The target is a helix-turn-helix protein with this sequence: MFPNLKAEMARRNISIKEISNVLGVSEKTVRNYLNGRSKISWFDVIKIQNSFFPELKVGYLFDINLKDHSFNN

The starting binder is an antibody Fv, numbered sequentially along each chain: VH: QVQLVQSGAEVKKPGSSVKVSCKASGGFLNIDDISWVRQAPGQGLEYLGWIITAIGRTKYNEKFKGRVTITADKSTSTAYMELSSLRSEDTAVYYCARRMFDPKTPVYKLYWGQGTMVTVSS VL: DVVMTQSPLSLPVTLGQPASISCRSSQSLDGEYYDPQLYWFQQRPGQSPRRLIYKVSNRDSGVPDRFSGSGSGTDFTLKISRVEAEDVGVYYCMQALQFPYTFGQGTKLEIK

This is the structural model for those sequences.
């Protein structure tokens, strides 16, 4: 879940541990956000974007990419 | 009620170092970052770098090439900026600025310290 | 580094009249995946800077509605619809798209 976020984390070498520390949650909780087992709150979305990706649009970072992206043009 | 209080003015000789402190009232929050910006007399603003206080991740302006070190002490809610190998052109007012997330608003808040004058002269 | 260029550098204005400050970036701040990271700051005499506008056009908390920001690409503008005596100071634009974040040279606003 959130493939653009995962790609940007990899490109910038941002770890799940760093995300978990900024959010104040466990690494398992962050993994559960990323695999879709747990919902991420809007406030936590904004915390991640603001801390690590302040120039990137939230909609890009947290796009779930249902494989129909070109259809919406 | 968030205030940033910086350490007092300093007079330094060329080749020495200075360490400016910035204390955040109310403590650091999980998502806070601290930026450092300077202003030479009669001149504009120049960005030095920042720190994410929860994790210690930093970024530095390459203009200063290893002369700037930014740290934070969570136990005292104090950030530090150290500038080494001082030159006369480092004479400036040094500001800290804090971005903090406020769950009551959709945008982060921005607070500035009062500034610290650093004078480098022989 | 992204160079930010302000004009004018000195802006004498009659009290109650409008003022306009231009800011140009050396590269576009637009992008498909980016919010434009263009900010406006006010520095009153003897004070720390204060953010007025974030992300081109959004007024910060407590900023009077006589201040407005606009622009896109490389060209951005701060407008004051009716200048008041408390508006005296230096105004800076800043880009925060590409580190190091960079400021314009400043525009000194004075009452004639």
């Amino acid at each position: 879940m959130f493939p653009n976020l995962k790609a940007e984390m990899a490109r910038r070498n941002i770890s799940i541990k760093e995300i978990s520390n900024v959010l104040g949650v466990s690494e398992k909780t962050v993994r559960n956000y990323l695999n879709g087992r747990s919902k991420i709150s809007w406030f936590d979305v904004i915390k991640i974007q603001n801390s690590f990706f302040p120039e990137l649009k939230v909609g890009y970072l947290f796009d779930i990419n249902l494989k129909d992206h070109s259809f919406n043009n | 009620q968030v205030q940033l209080v910086q350490s007092g003015a300093e007079v330094k000789k060329p080749g020495s170092s200075v360490k400016v402190s910035c204390k955040a009232s109310g403590g650091f929050l999980n998502i806070d970052d601290i930026s450092w910006v300077r202003q030479a007399p009669g001149q504009g603003l120049e960005y030095l770098g920042w720190i994410i206080t929860a994790i210690g991740r930093t970024k530095y302006n390459e203009k200063f090439k290893g002369r700037v070190t930014i740290t934070a002490d969570k136990s005292t809610s104090t950030a530090y900026m150290e500038l080494s190998s001082l030159r006369s052109e480092d004479t400036a007012v040094y500001y800290c600025a804090r971005r903090m997330f406020d769950p009551k608003t959709p945008v982060y808040k921005l607070y500035w310290g009062q500034g610290t004058m650093v004078t480098v002269s022989s | 580094d992204v160079v930010m260029t302000q004009s004018p550098l000195s802006l004498p204005v009659t009290l109650g009249q409008p003022a306009s400050i231009s800011c140009r970036s050396s590269q576009s701040l637009d992008g498909e995946y980016y919010d434009p990271q263009l900010y406006w700051f006010q520095q009153r005499p003897g004070q720390s800077p204060r953010r007025l506008i974030y992300k081109v056009s959004n007024r910060d908390s407590g900023v009077p509605d006589r201040f407005s920001g606009s622009g896109s690409g490389t060209d951005f503008t701060l407008k004051i619809s009716r200048v008041e005596a408390e508006d005296v100071g230096v105004y800076y634009c800043m880009q925060a798209l590409q580190f190091p974040y960079t400021f314009g040279q400043g525009t000194k606003l004075e009452i004639k």

All structures and binding effects here are computed predictions, not measurements.

## Light-chain Asp35Glu

Light-chain Asp35 makes a backbone-to-backbone hydrogen bond with target Glu55. Should Asp35Glu bind worse than the starting design, our first baseline?

No, it is predicted to bind about the same, so Asp35 stays. Glutamate keeps the bond and reaches target Lys57, which also gains a backbone hydrogen bond with light-chain Glu32. These additions bring no evident benefit.

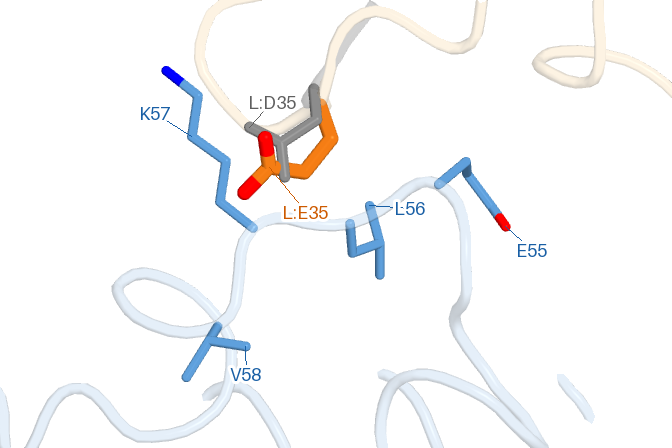
Light-chain Asp35Glu, with the old side chain gray, the new one orange and target Glu55 through Val58 blue. Each close-up shows one of several predicted models, with close polar atoms joined by dashes; the text goes by what most predictions agree on, which may be fewer bonds.

## Light-chain Gly31Asp

Light-chain Gly31 only grazes target Lys57. Is Gly31Asp expected to increase affinity?

No, a large decrease is expected, and the complex can no longer be modelled reliably. The loop may need a backbone shape that glycine adopts more easily than aspartate.

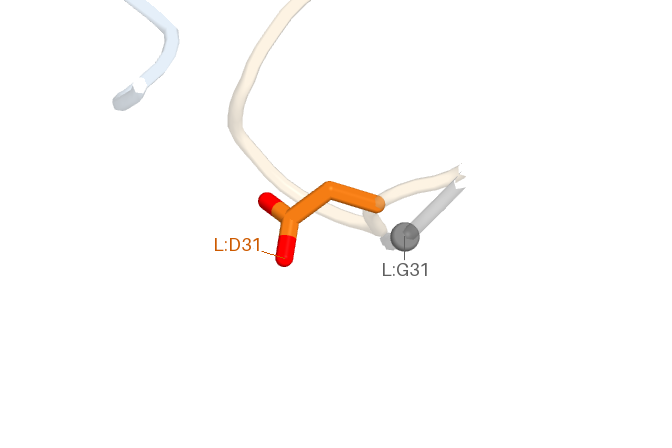
Light-chain Gly31Asp overlaid on the baseline pose, with no target residue near enough to draw.

## Light-chain Gln37Met

Light-chain Gln37 hydrogen-bonds to the backbone of target Pro54 and rests against Glu55. What does Gln37Met do to affinity?

Predicted affinity increases, and this variant becomes the baseline. Methionine gives up the hydrogen bond but lies against both target residues. Its flexible, nonpolar side chain probably suits the proline ring better than an amide does.

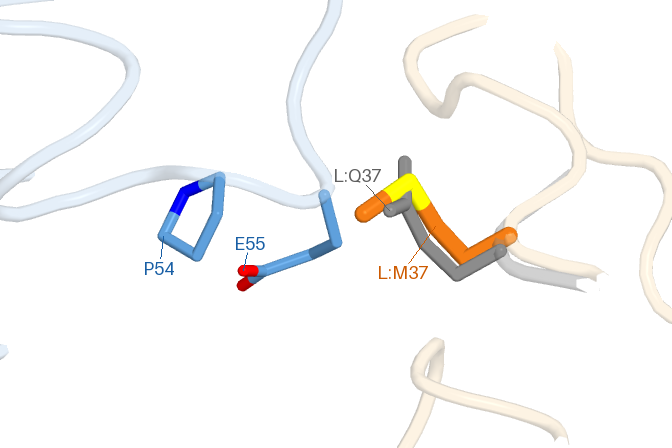
Light-chain Gln37Met beside target Pro54 and Glu55.

## Heavy-chain Arg57Phe

Heavy-chain Arg57 forms a salt bridge with target Glu18 and hydrogen-bonds to the target backbone at Arg12 and Asn13. True or false: Arg57Phe would outperform the baseline?

False, it is predicted to fall far short, with no dependable binding pose. Phenylalanine has neither the charge nor the side-chain donors those interactions require, which likely explains the loss.

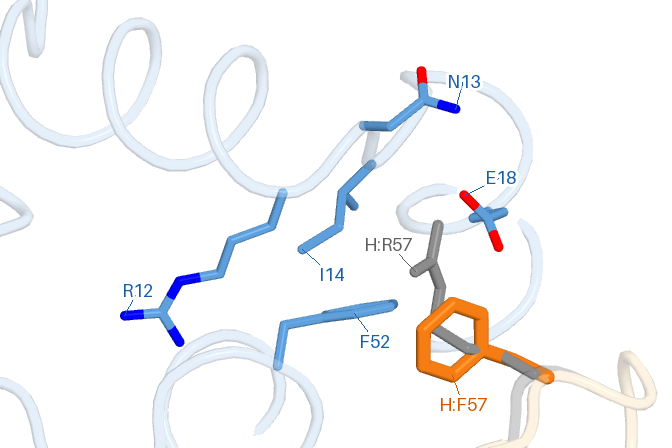
Heavy-chain Arg57Phe overlaid on the baseline pose near target Arg12, Asn13 and Glu18.

## Light-chain Lys55Tyr

Light-chain Lys55 makes only glancing contact with target Gln49 and Pro54. Does Lys55Tyr give better affinity than the baseline?

No, predicted affinity is much poorer, and the binder's placement becomes uncertain. Such faint contacts don't explain the drop, though a rigid ring may crowd this spot.

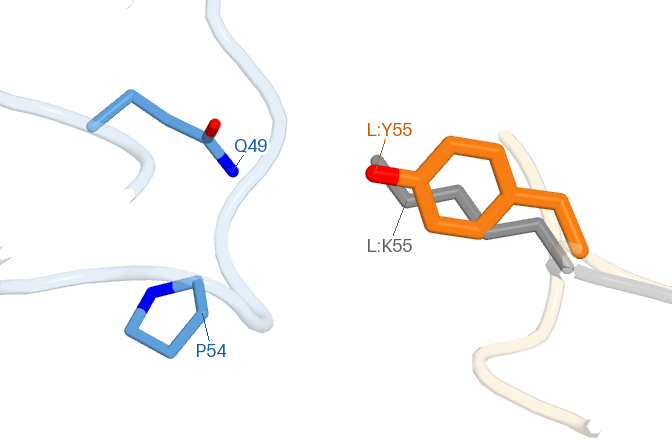
Light-chain Lys55Tyr superimposed on the baseline pose near target Gln49 and Pro54.

## Light-chain Tyr33Leu

Light-chain Tyr33 leans on target Tyr60 and shares a backbone hydrogen bond with target Lys57. Is Tyr33Leu an improvement?

No, it is a large predicted step backward, leaving no trustworthy pose. Leucine could in principle keep the backbone bond, so the missing aromatic ring is the likelier cause.

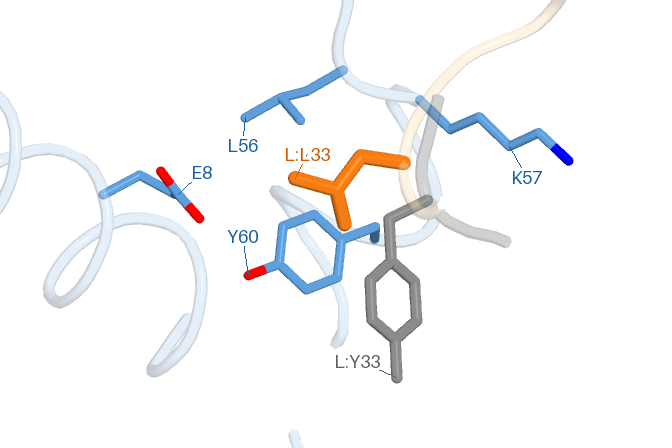
Light-chain Tyr33Leu overlaid on the baseline pose near target Leu56, Lys57 and Tyr60.

## Light-chain Asp35Glu alongside Met37

With light-chain Met37 in place, Asp35 still makes its backbone bond to target Glu55. Should Asp35Glu bind worse than this baseline?

No, it is predicted to bind better, and it is carried forward. Glutamate keeps the bond and now presses against target Glu55 as well as Lys57. The same substitution made no difference earlier, so nearby Met37 may help the longer side chain settle.

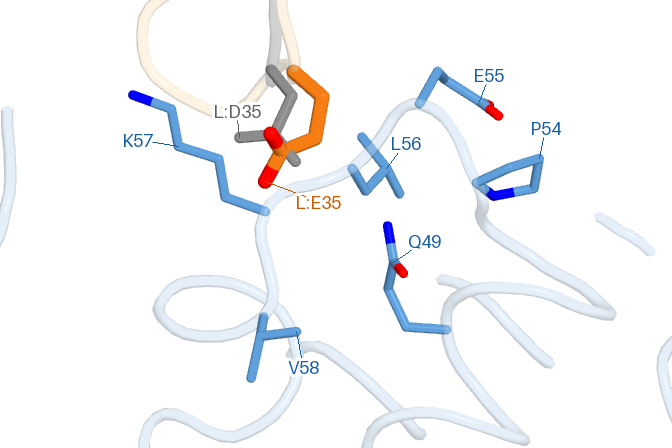
Light-chain Asp35Glu with target Gln49 and Pro54 through Val58.

## Heavy-chain Ile31Ala

Heavy-chain Ile31 sits against target Val22 and Lys47. Is Ile31Ala expected to increase affinity?

Yes, a large increase is expected, and Ala31 joins the baseline. Alanine touches only Lys47, but elsewhere heavy-chain Phe101 picks up contact with target Ile46, and heavy-chain Pro103 with target Phe43. Removing a bulky, branched side chain plausibly lets the CDR-H3 loop seat more closely on that helix.

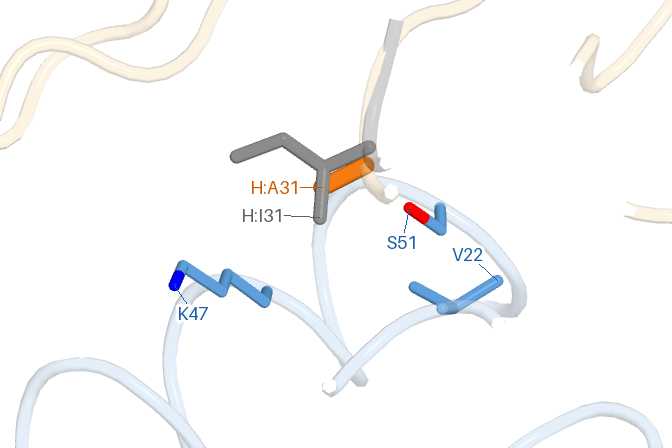
Heavy-chain Ile31Ala among target Val22, Lys47 and Ser51.

## Heavy-chain Ile55Val

Heavy-chain Ile55 nestles among target Glu18, Asn21, Val22 and Phe52. How does Ile55Val affect affinity?

There is no discernible predicted effect, so Ile55 stays. The shorter valine keeps Glu18 and Asn21 but loses Val22 and Phe52, suggesting that isoleucine's extra reach is dispensable.

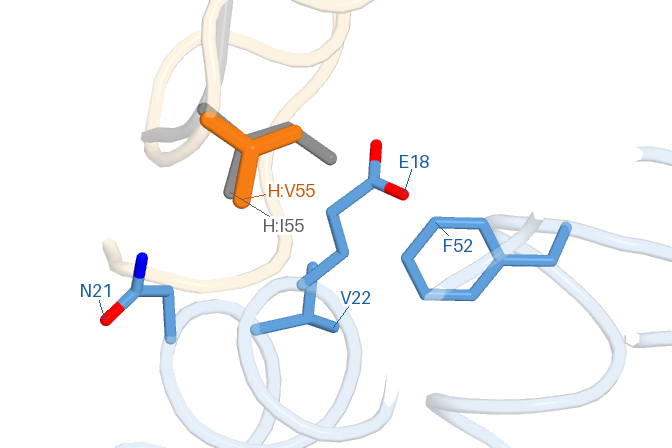
Heavy-chain Ile55Val with target Glu18, Asn21, Val22 and Phe52.

## Light-chain Glu32Gly

Light-chain Glu32 just brushes target Lys57. True or false: Glu32Gly would outperform the baseline?

False, the two are predicted to tie, and Glu32 remains. Glycine has the same marginal contact, so the negative charge seems to contribute little.

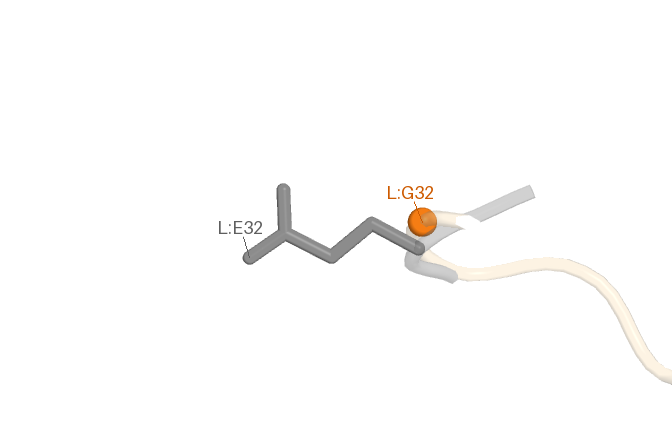
Light-chain Glu32Gly, with no target residue close enough to show.

## Heavy-chain Phe101Trp

Heavy-chain Phe101 lies across target Phe43, Ile46 and Lys47. Does Phe101Trp give better affinity?

No, computed affinity is poorer. Tryptophan retains Phe43 and Lys47 but loses Ile46, perhaps because its larger ring system fits this helical surface less snugly.

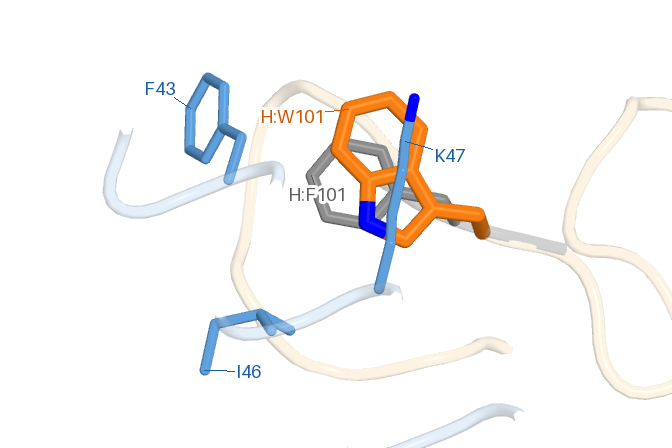
Heavy-chain Phe101Trp beside target Phe43, Ile46 and Lys47.

## Light-chain Tyr101Val

Light-chain Tyr101 scarcely reaches target Pro54. Is Tyr101Val an improvement over the baseline?

No, it is predicted to be on par and is not kept. Valine makes no consistent target contact, which suggests the ring was doing little for binding.

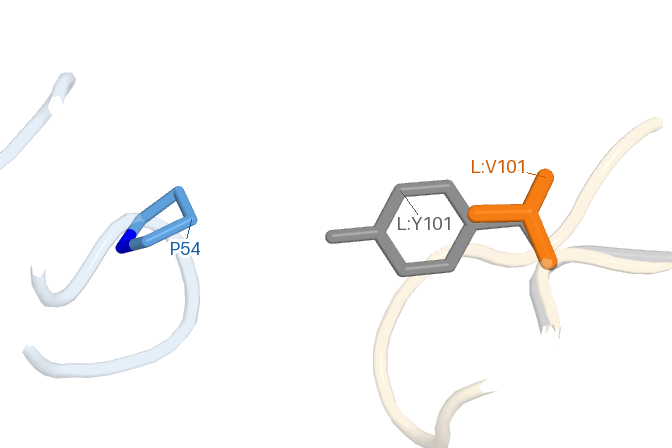
Light-chain Tyr101Val near target Pro54.

## Heavy-chain Asn30Thr

Heavy-chain Asn30 rests on target Val22. Should Asn30Thr bind worse than the baseline?

No, modelled binding is about the same, so Asn30 stays. Threonine keeps the contact and adds a hydrogen bond to the Val22 backbone, which may merely replace one made with water.

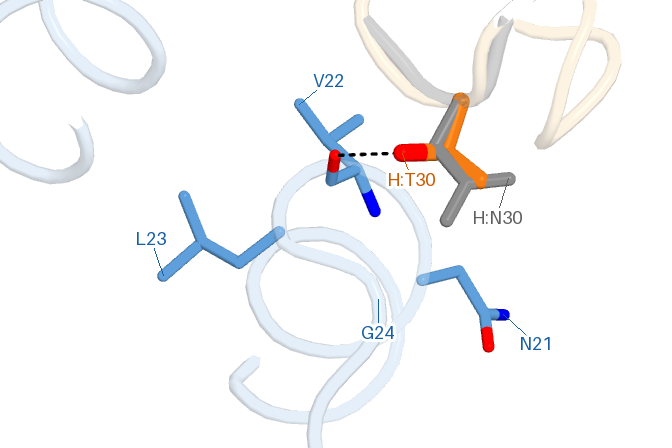
Heavy-chain Asn30Thr beside target Asn21 through Gly24.

## Heavy-chain Arg99Tyr

Heavy-chain Arg99 hydrogen-bonds to both the backbone and the side chain of target Asn50. Is Arg99Tyr expected to increase affinity?

No, a steep decrease is expected, and no convincing pose emerges. Tyrosine's lone hydroxyl probably cannot reproduce the grip of arginine's several donors.

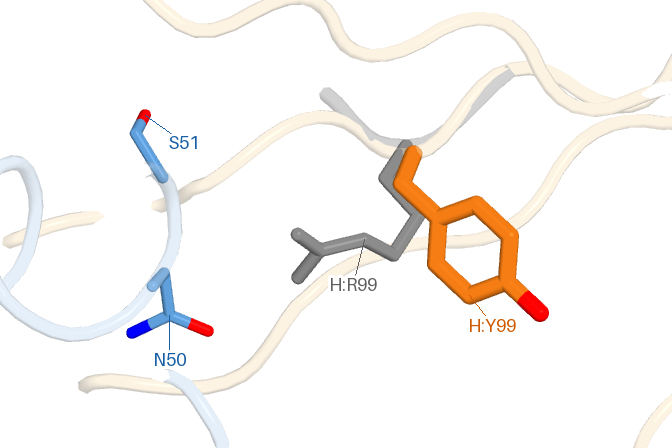
Heavy-chain Arg99Tyr superimposed on the baseline pose near target Asn50 and Ser51.

## Light-chain Glu32Trp

Light-chain Glu32 still sits at the fringe of target Lys57. What effect does Glu32Trp have on affinity?

No discernible effect is predicted, and the baseline stands. Tryptophan also just skims Lys57. With both a tiny and a bulky residue tolerated, this position likely faces solvent.

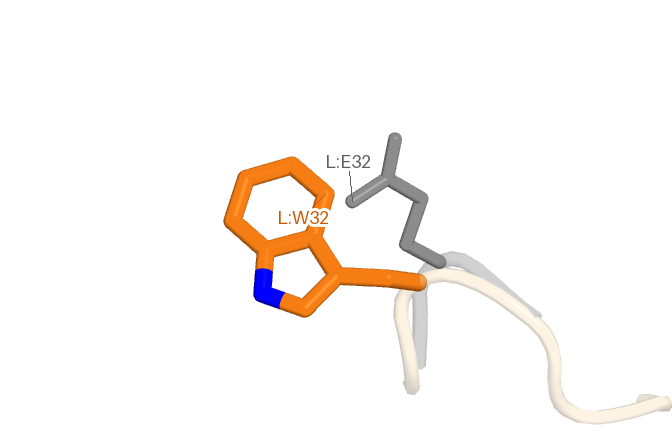
Light-chain Glu32Trp, with no target residue within drawing range.

## Heavy-chain Tyr108Leu

Heavy-chain Tyr108 lies against target Asn50. True or false: Tyr108Leu would outperform the baseline?

False, it is predicted to underperform. Leucine still touches Asn50, but heavy-chain Arg57 loses its bond to the backbone of target Arg12, and heavy-chain Pro103 parts from target Phe43. The tyrosine may help orient the wider interface.

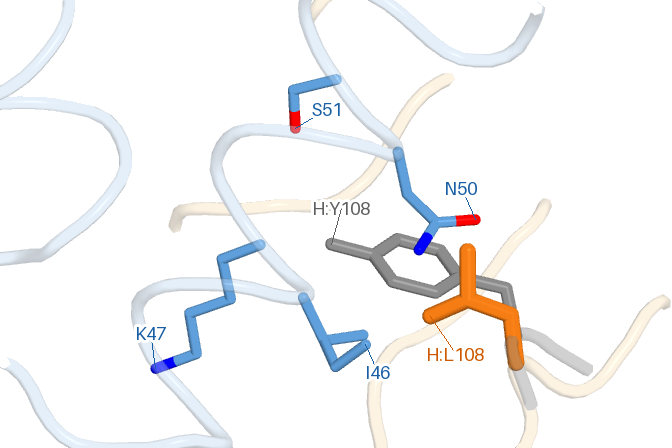
Heavy-chain Tyr108Leu with target Ile46, Lys47, Asn50 and Ser51.

## Heavy-chain Ile55Arg

Heavy-chain Ile55 contacts the target's polar Glu18 and Asn21 and its nonpolar Val22 and Phe52. Does Ile55Arg give better affinity?

No, predicted affinity is far poorer, and the binder cannot be placed reliably. Glu18 already pairs with heavy-chain Arg57, and another long, charged side chain probably fits badly in a partly hydrophobic site that accepts isoleucine or valine.

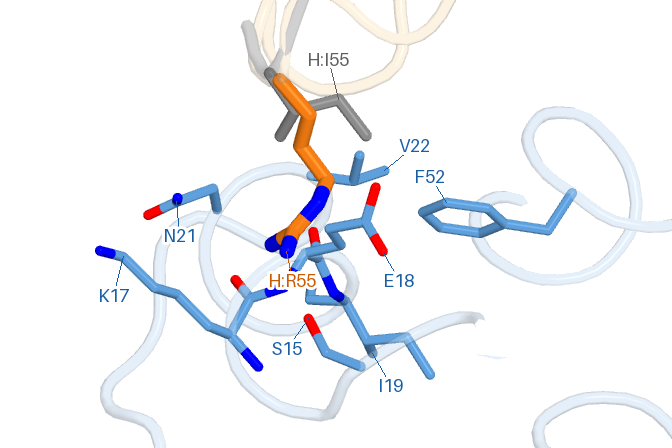
Heavy-chain Ile55Arg overlaid on the baseline pose near target Glu18, Asn21, Val22 and Phe52.

## What the predictions favor

The best design combines light-chain Gln37Met + Asp35Glu with heavy-chain Ile31Ala. It is predicted to bind far better than the start, with a confidently modelled interface.

Its sequence is: VH: QVQLVQSGAEVKKPGSSVKVSCKASGGFLNADDISWVRQAPGQGLEYLGWIITAIGRTKYNEKFKGRVTITADKSTSTAYMELSSLRSEDTAVYYCARRMFDPKTPVYKLYWGQGTMVTVSS VL: DVVMTQSPLSLPVTLGQPASISCRSSQSLDGEYYEPMLYWFQQRPGQSPRRLIYKVSNRDSGVPDRFSGSGSGTDFTLKISRVEAEDVGVYYCMQALQFPYTFGQGTKLEIK

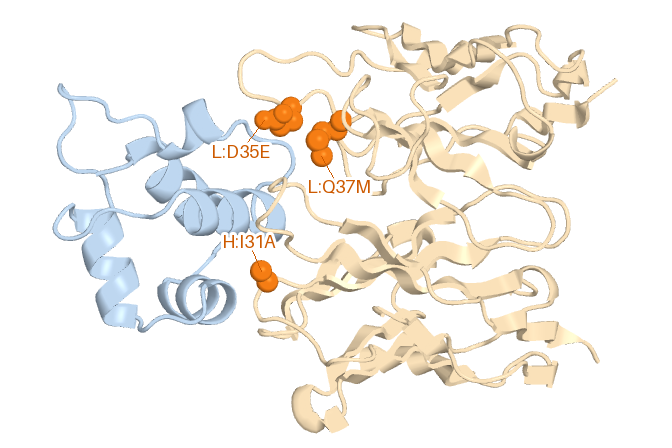
The whole final complex, with the target pale blue, the binder pale orange and side chains that differ from the start as orange spheres.

On the heavy chain, the predictions favor arginines as polar anchors: Arg57 for target Glu18 and the nearby backbone, and Arg99 for target Asn50. Around them, they favor a small alanine at position 31, isoleucine or valine at 55, tyrosine at 108, and phenylalanine at 101 against target Phe43, Ile46 and Lys47.

On the light chain, they favor a close fit along the target loop from Pro54 to Lys57. Tyr33 and Glu35 supply backbone hydrogen bonds, the Tyr33 ring meets target Tyr60, and Met37 offers a nonpolar surface to target Pro54. Glu35 shows its predicted advantage only once Met37 is present. Light-chain positions 32 and 101 and heavy-chain position 30 tolerate the substitutions tried.

The predictions argue against swapping the anchoring arginines for aromatics, or either light-chain Tyr33 or heavy-chain Tyr108 for leucine. They also disfavor tryptophan at heavy-chain 101 and arginine at heavy-chain 55. Light-chain Gly31 and Lys55 look best left alone, even though both hardly touch the target.